Interviewer: The target is an N-acetyltransferase, possibly a single domain of it: MNIDSLMIDEISELYKSVGWTNYTKDTARLARAFEQSESLIKRNGEGKIIGIVRWITDFATIAFIQDILIHPRYQRQGIGKVLLNEALEKITSYGPVQIELLTDDTEKTKKFYESVGFVQVKEMGGISYVIDTRRKKVLFGNDK

The starting binder is a nanobody: EVQLVESGGGLVQAGGSLRLSCVASGITISNDFLAWYRQPPGNERDWVATIHKSTLVYADSVKGRFTVSRDNAKNTLYLQMNSLEPEDTATYYCWDLDHDIWGQGTLVTVSS

Backbone model:
């Protein structure tokens, strides 16, 4: 999805509302993220952004769902599941693709993603590996 | 005039069934996010169920007993309520998120 400066401010307000402040301290980085990914944005009747699903894809082999967020006043009203299903419909229109995400290990989150057809990677006989560079000062150590 | 009008409320004994209707005029609701809410006497409005396209979502308190559906040809949202309990007593409202419009409500009273 292409994002202009006015829209990135609206998007940033939604991120702030759910406490995801790392995205809002560098709006240029947030704008690049949205320019290089796909998203669905849900607005209410007054035009306010109340929900976002964002995913990264090559349109051929894989999609990674990076962000799903709903404004606190609109949570637990079925909006998250609606948007996720819409995103899954759009992603599956690319053809057979592997759809992945990384999320909290909580019963509530497990129920949410299983309700739309996800299974844990371990149930498919696999595991995931990660390096989280967002928590380190330098990529290869603390000296340099 | 854009409006949503609920109907089908009334008095029913516990264990009974009712079907509520929400007829839209002045807008087409076929692709909208639509929801049912209810407001028990003296309490705040609670979410009941949501429909958008083929996605249906229910509050835990009504799962297995209530069914939301839509008839696009009639521009109407439905709530089928089965196995009614006294705790289901409330004024039921339909809501269109995309147009931010509420209906006027229809009263459901479930007697024991």
């Amino acid at each position: 999805m292409n994002i202009d400066s006015l829209m990135i401010d609206e998007i940033s307000e939604l991120y702030k509302s759910v406490g995801w402040t790392n995205y809002t301290k560098d709006t240029a980085r947030l704008a690049r993220a949205f320019e290089q990914s796909e998203s669905l944005i849900k607005r209410n009747g007054e035009g306010k952004i109340i929900g976002i699903v964002r995913w990264i894809t090559d349109f051929a082999t894989i999609a990674f769902i990076q962000d799903i967020l709903i404004h606190p006043r609109y949570q637990r009203q079925g909006i998250g599941k609606v948007l996720l299903n819409e995103a899954l419909e759009k992603i599956t229109s690319y053809g057979p693709v592997q759809i992945e995400l990384l999320t909290d290990d909580t019963e509530k989150t497990k129920k949410f993603y299983e309700s739309v057809g996800f299974v844990q990677v371990k149930e498919m006989g696999g595991i995931s590996y990660v390096i989280d560079t967002r928590r380190k000062k330098v990529l290869f150590g603390n000296d340099k | 005039e854009v409006q949503l009008v609920e109907s089908g409320g009334g008095l029913v004994q516990a264990g009974g069934s009712l079907r509520l209707s929400c007829v839209a005029s002045g807008i087409t609701i076929s692709n909208d996010f639509l929801a049912w809410y209810r407001q028990p006497p003296g309490n705040e409005r609670d979410w009941v169920a949501t429909i958008h396209k083929s996605t249906l979502v229910y509050a835990d308190s009504v799962k297995g007993r209530f069914t939301v559906s839509r008839d696009n040809a009639k521009n109407t949202l439905y709530l089928q309520m089965n196995s009614l309990e006294p705790e289901d007593t409330a004024t039921y409202y339909c809501w269109d998120l995309d147009h931010d419009i509420w209906g006027q409500g229809t009263l459901v009273t479930v007697s024991s």

With residues numbered sequentially along each chain, where does it sit?

Designer: The site includes the target's strand residues Lys42, Asn44 and Ile50, loop residues Gly45, Glu46 and Arg76 to Gly78, and helical residues Tyr74, Ile79, Lys81, Val82, Asn85 and Glu86. The nanobody meets it with all three CDR loops and its framework residues Tyr37 and Trp47. Every structure and outcome here comes from computation, not experiment.

Interviewer: The first round tries H99N, in CDR3. What happens?

Designer: The predicted effect is neutral, so the starting design stays. Histidine and asparagine both only graze the target's Gly45, which suggests this side chain contributes little.

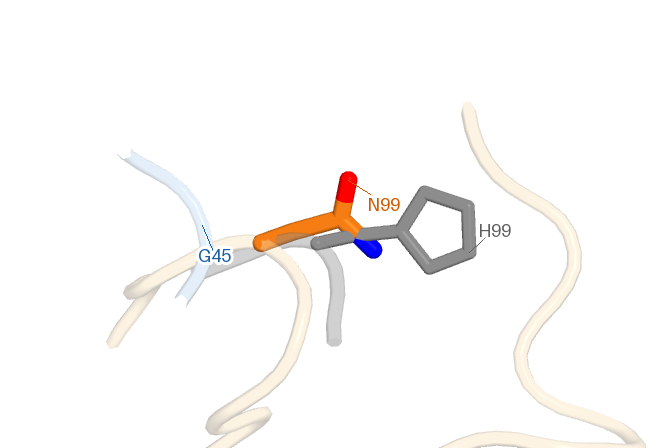
H99N beside the target's Gly45, with the old side chain gray, the new one orange and target residues blue. In every panel, a dashed line is a polar contact in that particular model; the description keeps to bonds found in a majority of the models.

Interviewer: And D100S, next door?

Designer: The calculation favors it, and it is carried forward. The binder's Asp100 sits near the target's Glu46, two negative charges together. Serine lies against the target's Gly45 and hydrogen-bonds to its backbone, apparently trading repulsion for a useful contact.

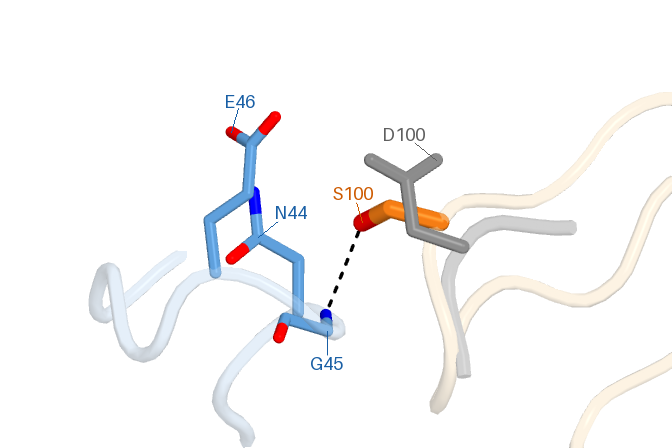
D100S with the target's Asn44, Gly45 and Glu46.

Interviewer: What about L97V, also in CDR3?

Designer: It is strongly disfavored against the best design so far. Leucine nestles among the target's Lys42, Asn44, Tyr74 and Ile79, while its backbone hydrogen-bonds to that of Gly45. With valine, no reliable binding arrangement emerges. It is shorter and branches nearer the backbone, so it may not fill that space.

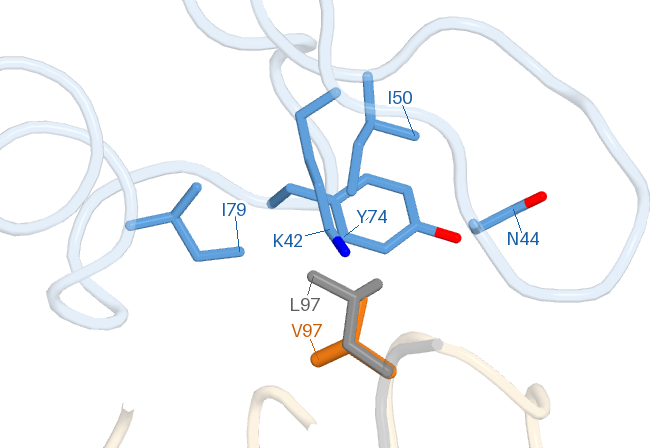
L97V among the target's Lys42, Asn44, Ile50, Tyr74 and Ile79.

Interviewer: How does F33R, in CDR1, fare?

Designer: The predicted effect is strongly negative. Phenylalanine covers the target's Gly78, Ile79 and Val82, whereas the arginine variant cannot be placed with confidence. A positive charge probably suits this nonpolar patch poorly, especially with the target's Lys42 nearby.

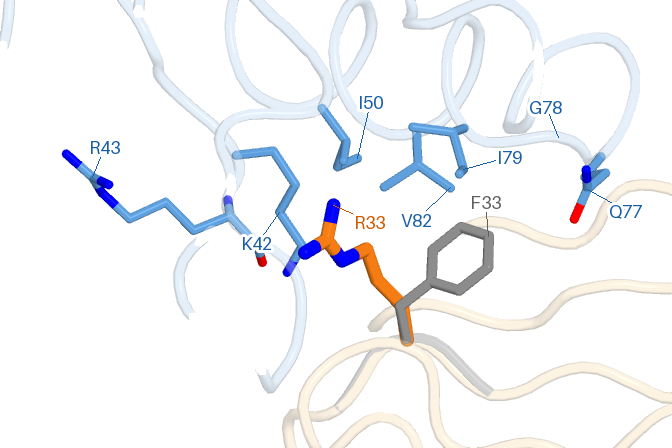
F33R laid onto the earlier design's pose, near the target's Lys42, Gly78, Ile79 and Val82.

Interviewer: What does T50V do in CDR2?

Designer: The calculation disfavors it. Threonine hydrogen-bonds to the backbone of the target's Gln77. Valine has a similar shape but no hydroxyl, and contacts the target's Val82 instead. The binder's Trp47 gains contacts, but its Lys53 and Thr55 lose polar ones. The missing hydroxyl is a plausible cause.

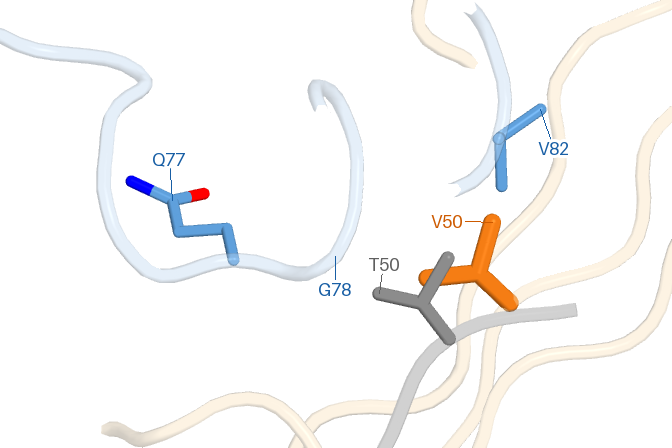
T50V with the target's Gln77, Gly78 and Val82.

Interviewer: Back in CDR3, what about S100I?

Designer: Its predicted effect is negative, so serine stays. Isoleucine rests against the target's Asn44 and Gly45 but gives up the hydrogen bond, and the binder's Trp95 and Leu97 lose touch with the target's Tyr74 and Ile79, respectively. A small, uncharged polar group seems to suit this spot.

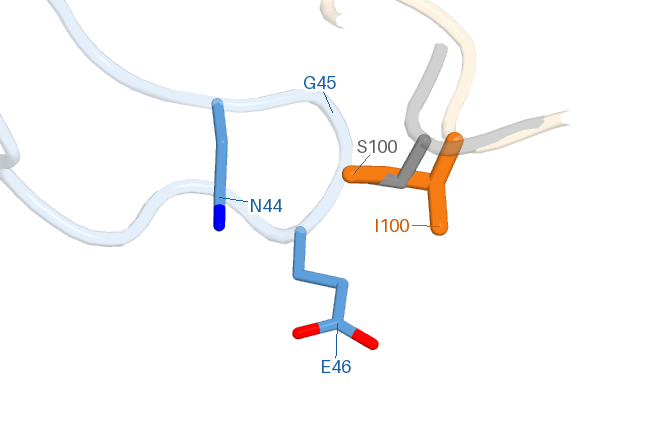
S100I beside the target's Asn44, Gly45 and Glu46.

Interviewer: And V57A, in CDR2?

Designer: The calculation is essentially indifferent, and valine is kept. Valine leans on the target's Gly78 and Lys81, which alanine hardly reaches. A new hydrogen bond from the backbone of the binder's Leu56 to Lys81 may compensate.

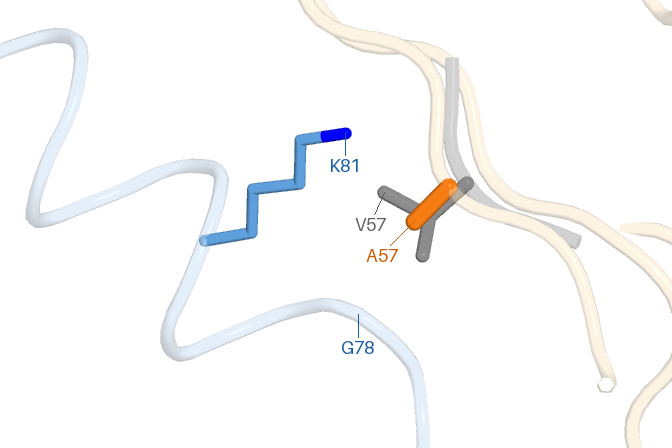
V57A with the target's Gly78 and Lys81.

Interviewer: What comes of K53G, in the same loop?

Designer: The predicted effect is positive, and it joins D100S in the best design so far. Lysine forms a salt bridge with the target's Glu86, while glycine makes no consistent contact, so the contacts don't explain the gain. Glycine might let the loop turn more comfortably, but that is conjecture.

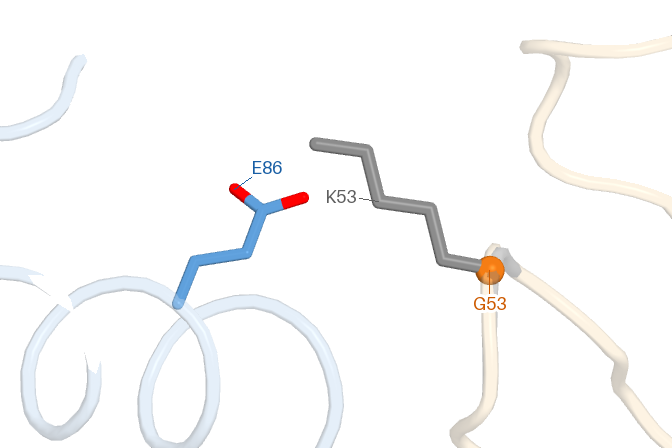
K53G near the target's Glu86.

Interviewer: How about L97Y, in CDR3?

Designer: The calculation strongly disfavors it. Leucine's fit among the target's Lys42, Asn44, Tyr74 and Ile79 gives way to an uncertain placement of the binder. The rigid ring may be too bulky, which, taken with valine, suggests that shape matters here.

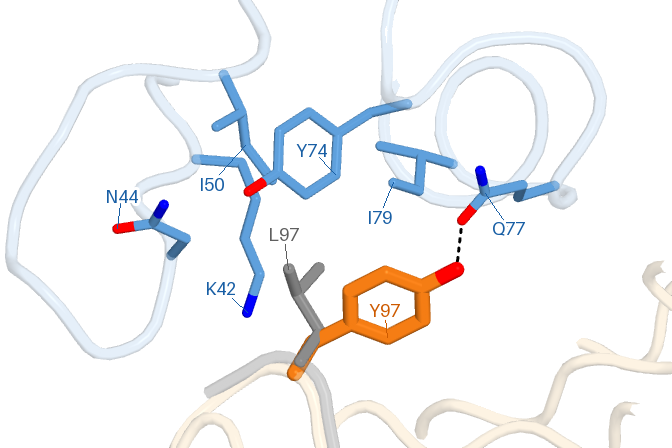
L97Y among the target's Lys42, Asn44, Ile50, Tyr74 and Ile79.

Interviewer: And L97Q?

Designer: The predicted effect is sharply negative, with no trustworthy model of the complex. Glutamine is nearer leucine in size, but its amide needs hydrogen-bond partners that the target's Tyr74 ring and Ile79 probably cannot supply.

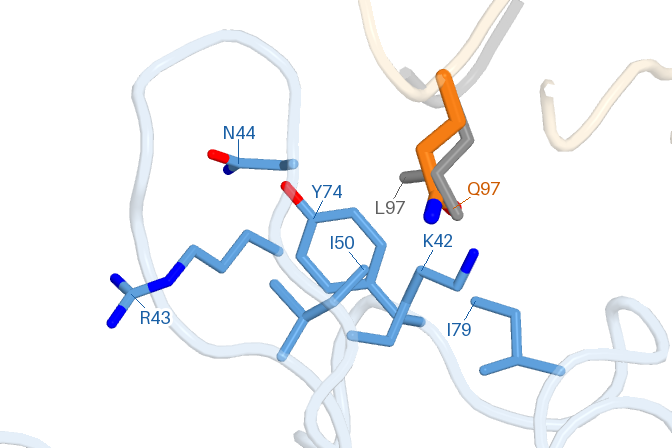
L97Q with the target's Lys42, Asn44, Tyr74 and Ile79.

Interviewer: What happens with D98G, one residue along?

Designer: It is heavily disfavored. Aspartate forms a salt bridge with the target's Lys42, and with glycine the prediction settles on no convincing arrangement. Losing that charge pair may be responsible, though glycine could also loosen the loop that holds the binder's Leu97.

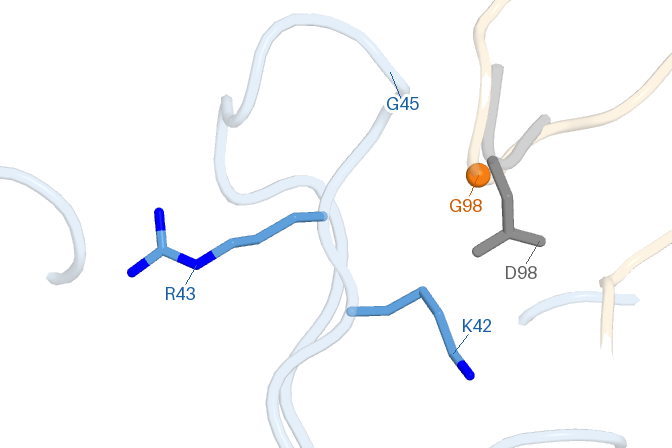
D98G near the target's Lys42, Arg43 and Gly45.

Interviewer: What about H52Y, in CDR2?

Designer: The predicted effect is large and negative. Both histidine and tyrosine touch the target's Val82 and Glu86 and hydrogen-bond to Glu86, so the contacts leave the drop unexplained. Keeping the same partners does not guarantee an equally good fit.

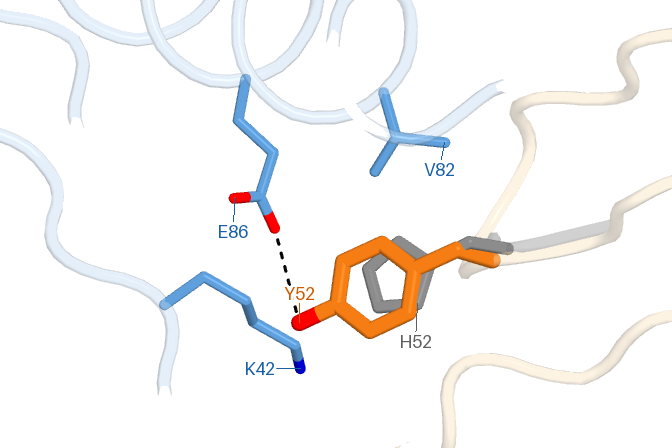
H52Y with the target's Lys42, Val82 and Glu86.

Interviewer: And L97N, in CDR3?

Designer: It is strongly disfavored, and the binder's position becomes uncertain. Asparagine branches like leucine but is polar, so it likely cannot replace leucine's nonpolar contact with the target's Tyr74 and Ile79. Together, the four substitutions suggest a need for both the right shape and a hydrophobic surface.

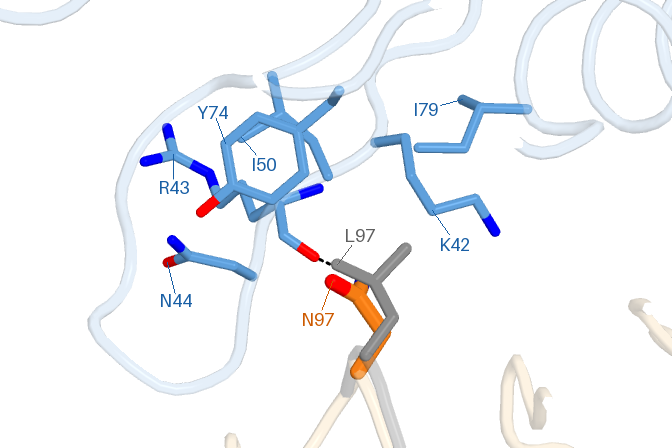
L97N among the target's Lys42, Asn44, Tyr74 and Ile79.

Interviewer: How does F33I do in CDR1?

Designer: The calculation strongly favors it, and it is carried forward. Phenylalanine contacts the target's Gly78, Ile79 and Val82; isoleucine keeps Val82 and touches Lys42. The binder's Trp47 now reaches the target's Gly78 and its Leu97 reaches Ile50, although its His52 loses the hydrogen bond to Glu86. Unlike arginine, isoleucine keeps the position nonpolar, and being smaller than phenylalanine, it may let its neighbors settle closer.

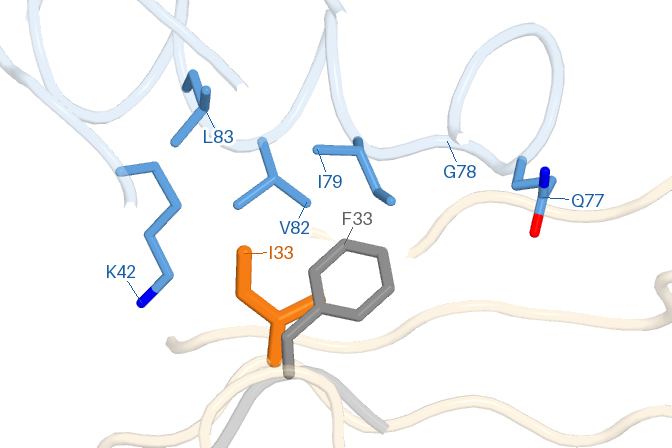
F33I with the target's Lys42, Gly78, Ile79 and Val82.

Interviewer: And T50K, in CDR2?

Designer: Its predicted effect is strongly negative, and threonine stays. In place of threonine's hydrogen bond to the backbone of the target's Gln77, there is no dependable model of binding. Lysine is probably too long for this spot, and like valine it lacks the short reach to a hydroxyl.

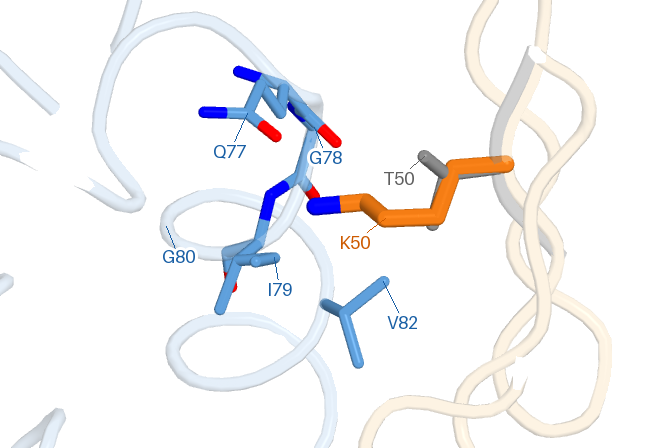
T50K laid onto the earlier design's pose, near the target's Gln77, Gly78 and Val82.

Interviewer: Which design is best overall?

Designer: The one carrying F33I/K53G/D100S, strongly favored over the start and with a confidently predicted interface: EVQLVESGGGLVQAGGSLRLSCVASGITISNDILAWYRQPPGNERDWVATIHGSTLVYADSVKGRFTVSRDNAKNTLYLQMNSLEPEDTATYYCWDLDHSIWGQGTLVTVSS

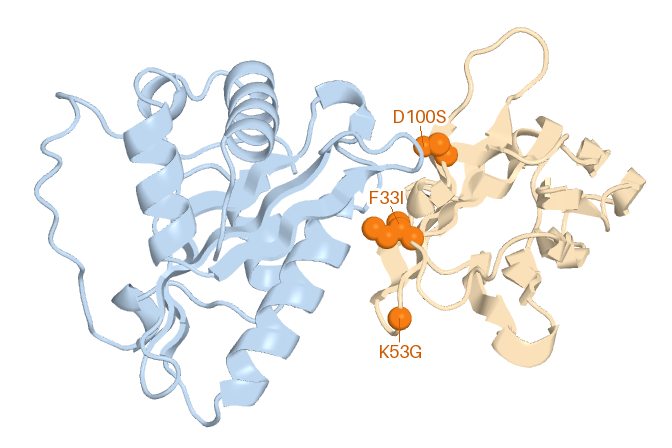
The whole final complex, with the target pale blue, the binder pale orange and side chains that differ from the start as orange spheres.

Interviewer: So what does this target want from a binder?

Designer: In CDR3, the predictions favor leucine at 97 against the target's Tyr74 and Ile79, aspartate at 98 paired with its Lys42, and a small polar serine at 100 bonding to its Gly45 backbone. Elsewhere they favor a compact hydrophobic isoleucine at 33, threonine at 50 for the target's Gln77 backbone, histidine at 52 against its Val82, and glycine over lysine at 53. The binder's Tyr37, Trp47, Thr55 and Trp95 also make contacts but go unvaried, while positions 57 and 99 each tolerate the one edit tried.

The predictions argue against smaller, bulkier or polar replacements at 97, glycine at 98, aspartate or isoleucine at 100, arginine at 33, tyrosine at 52, and losing the hydroxyl at 50.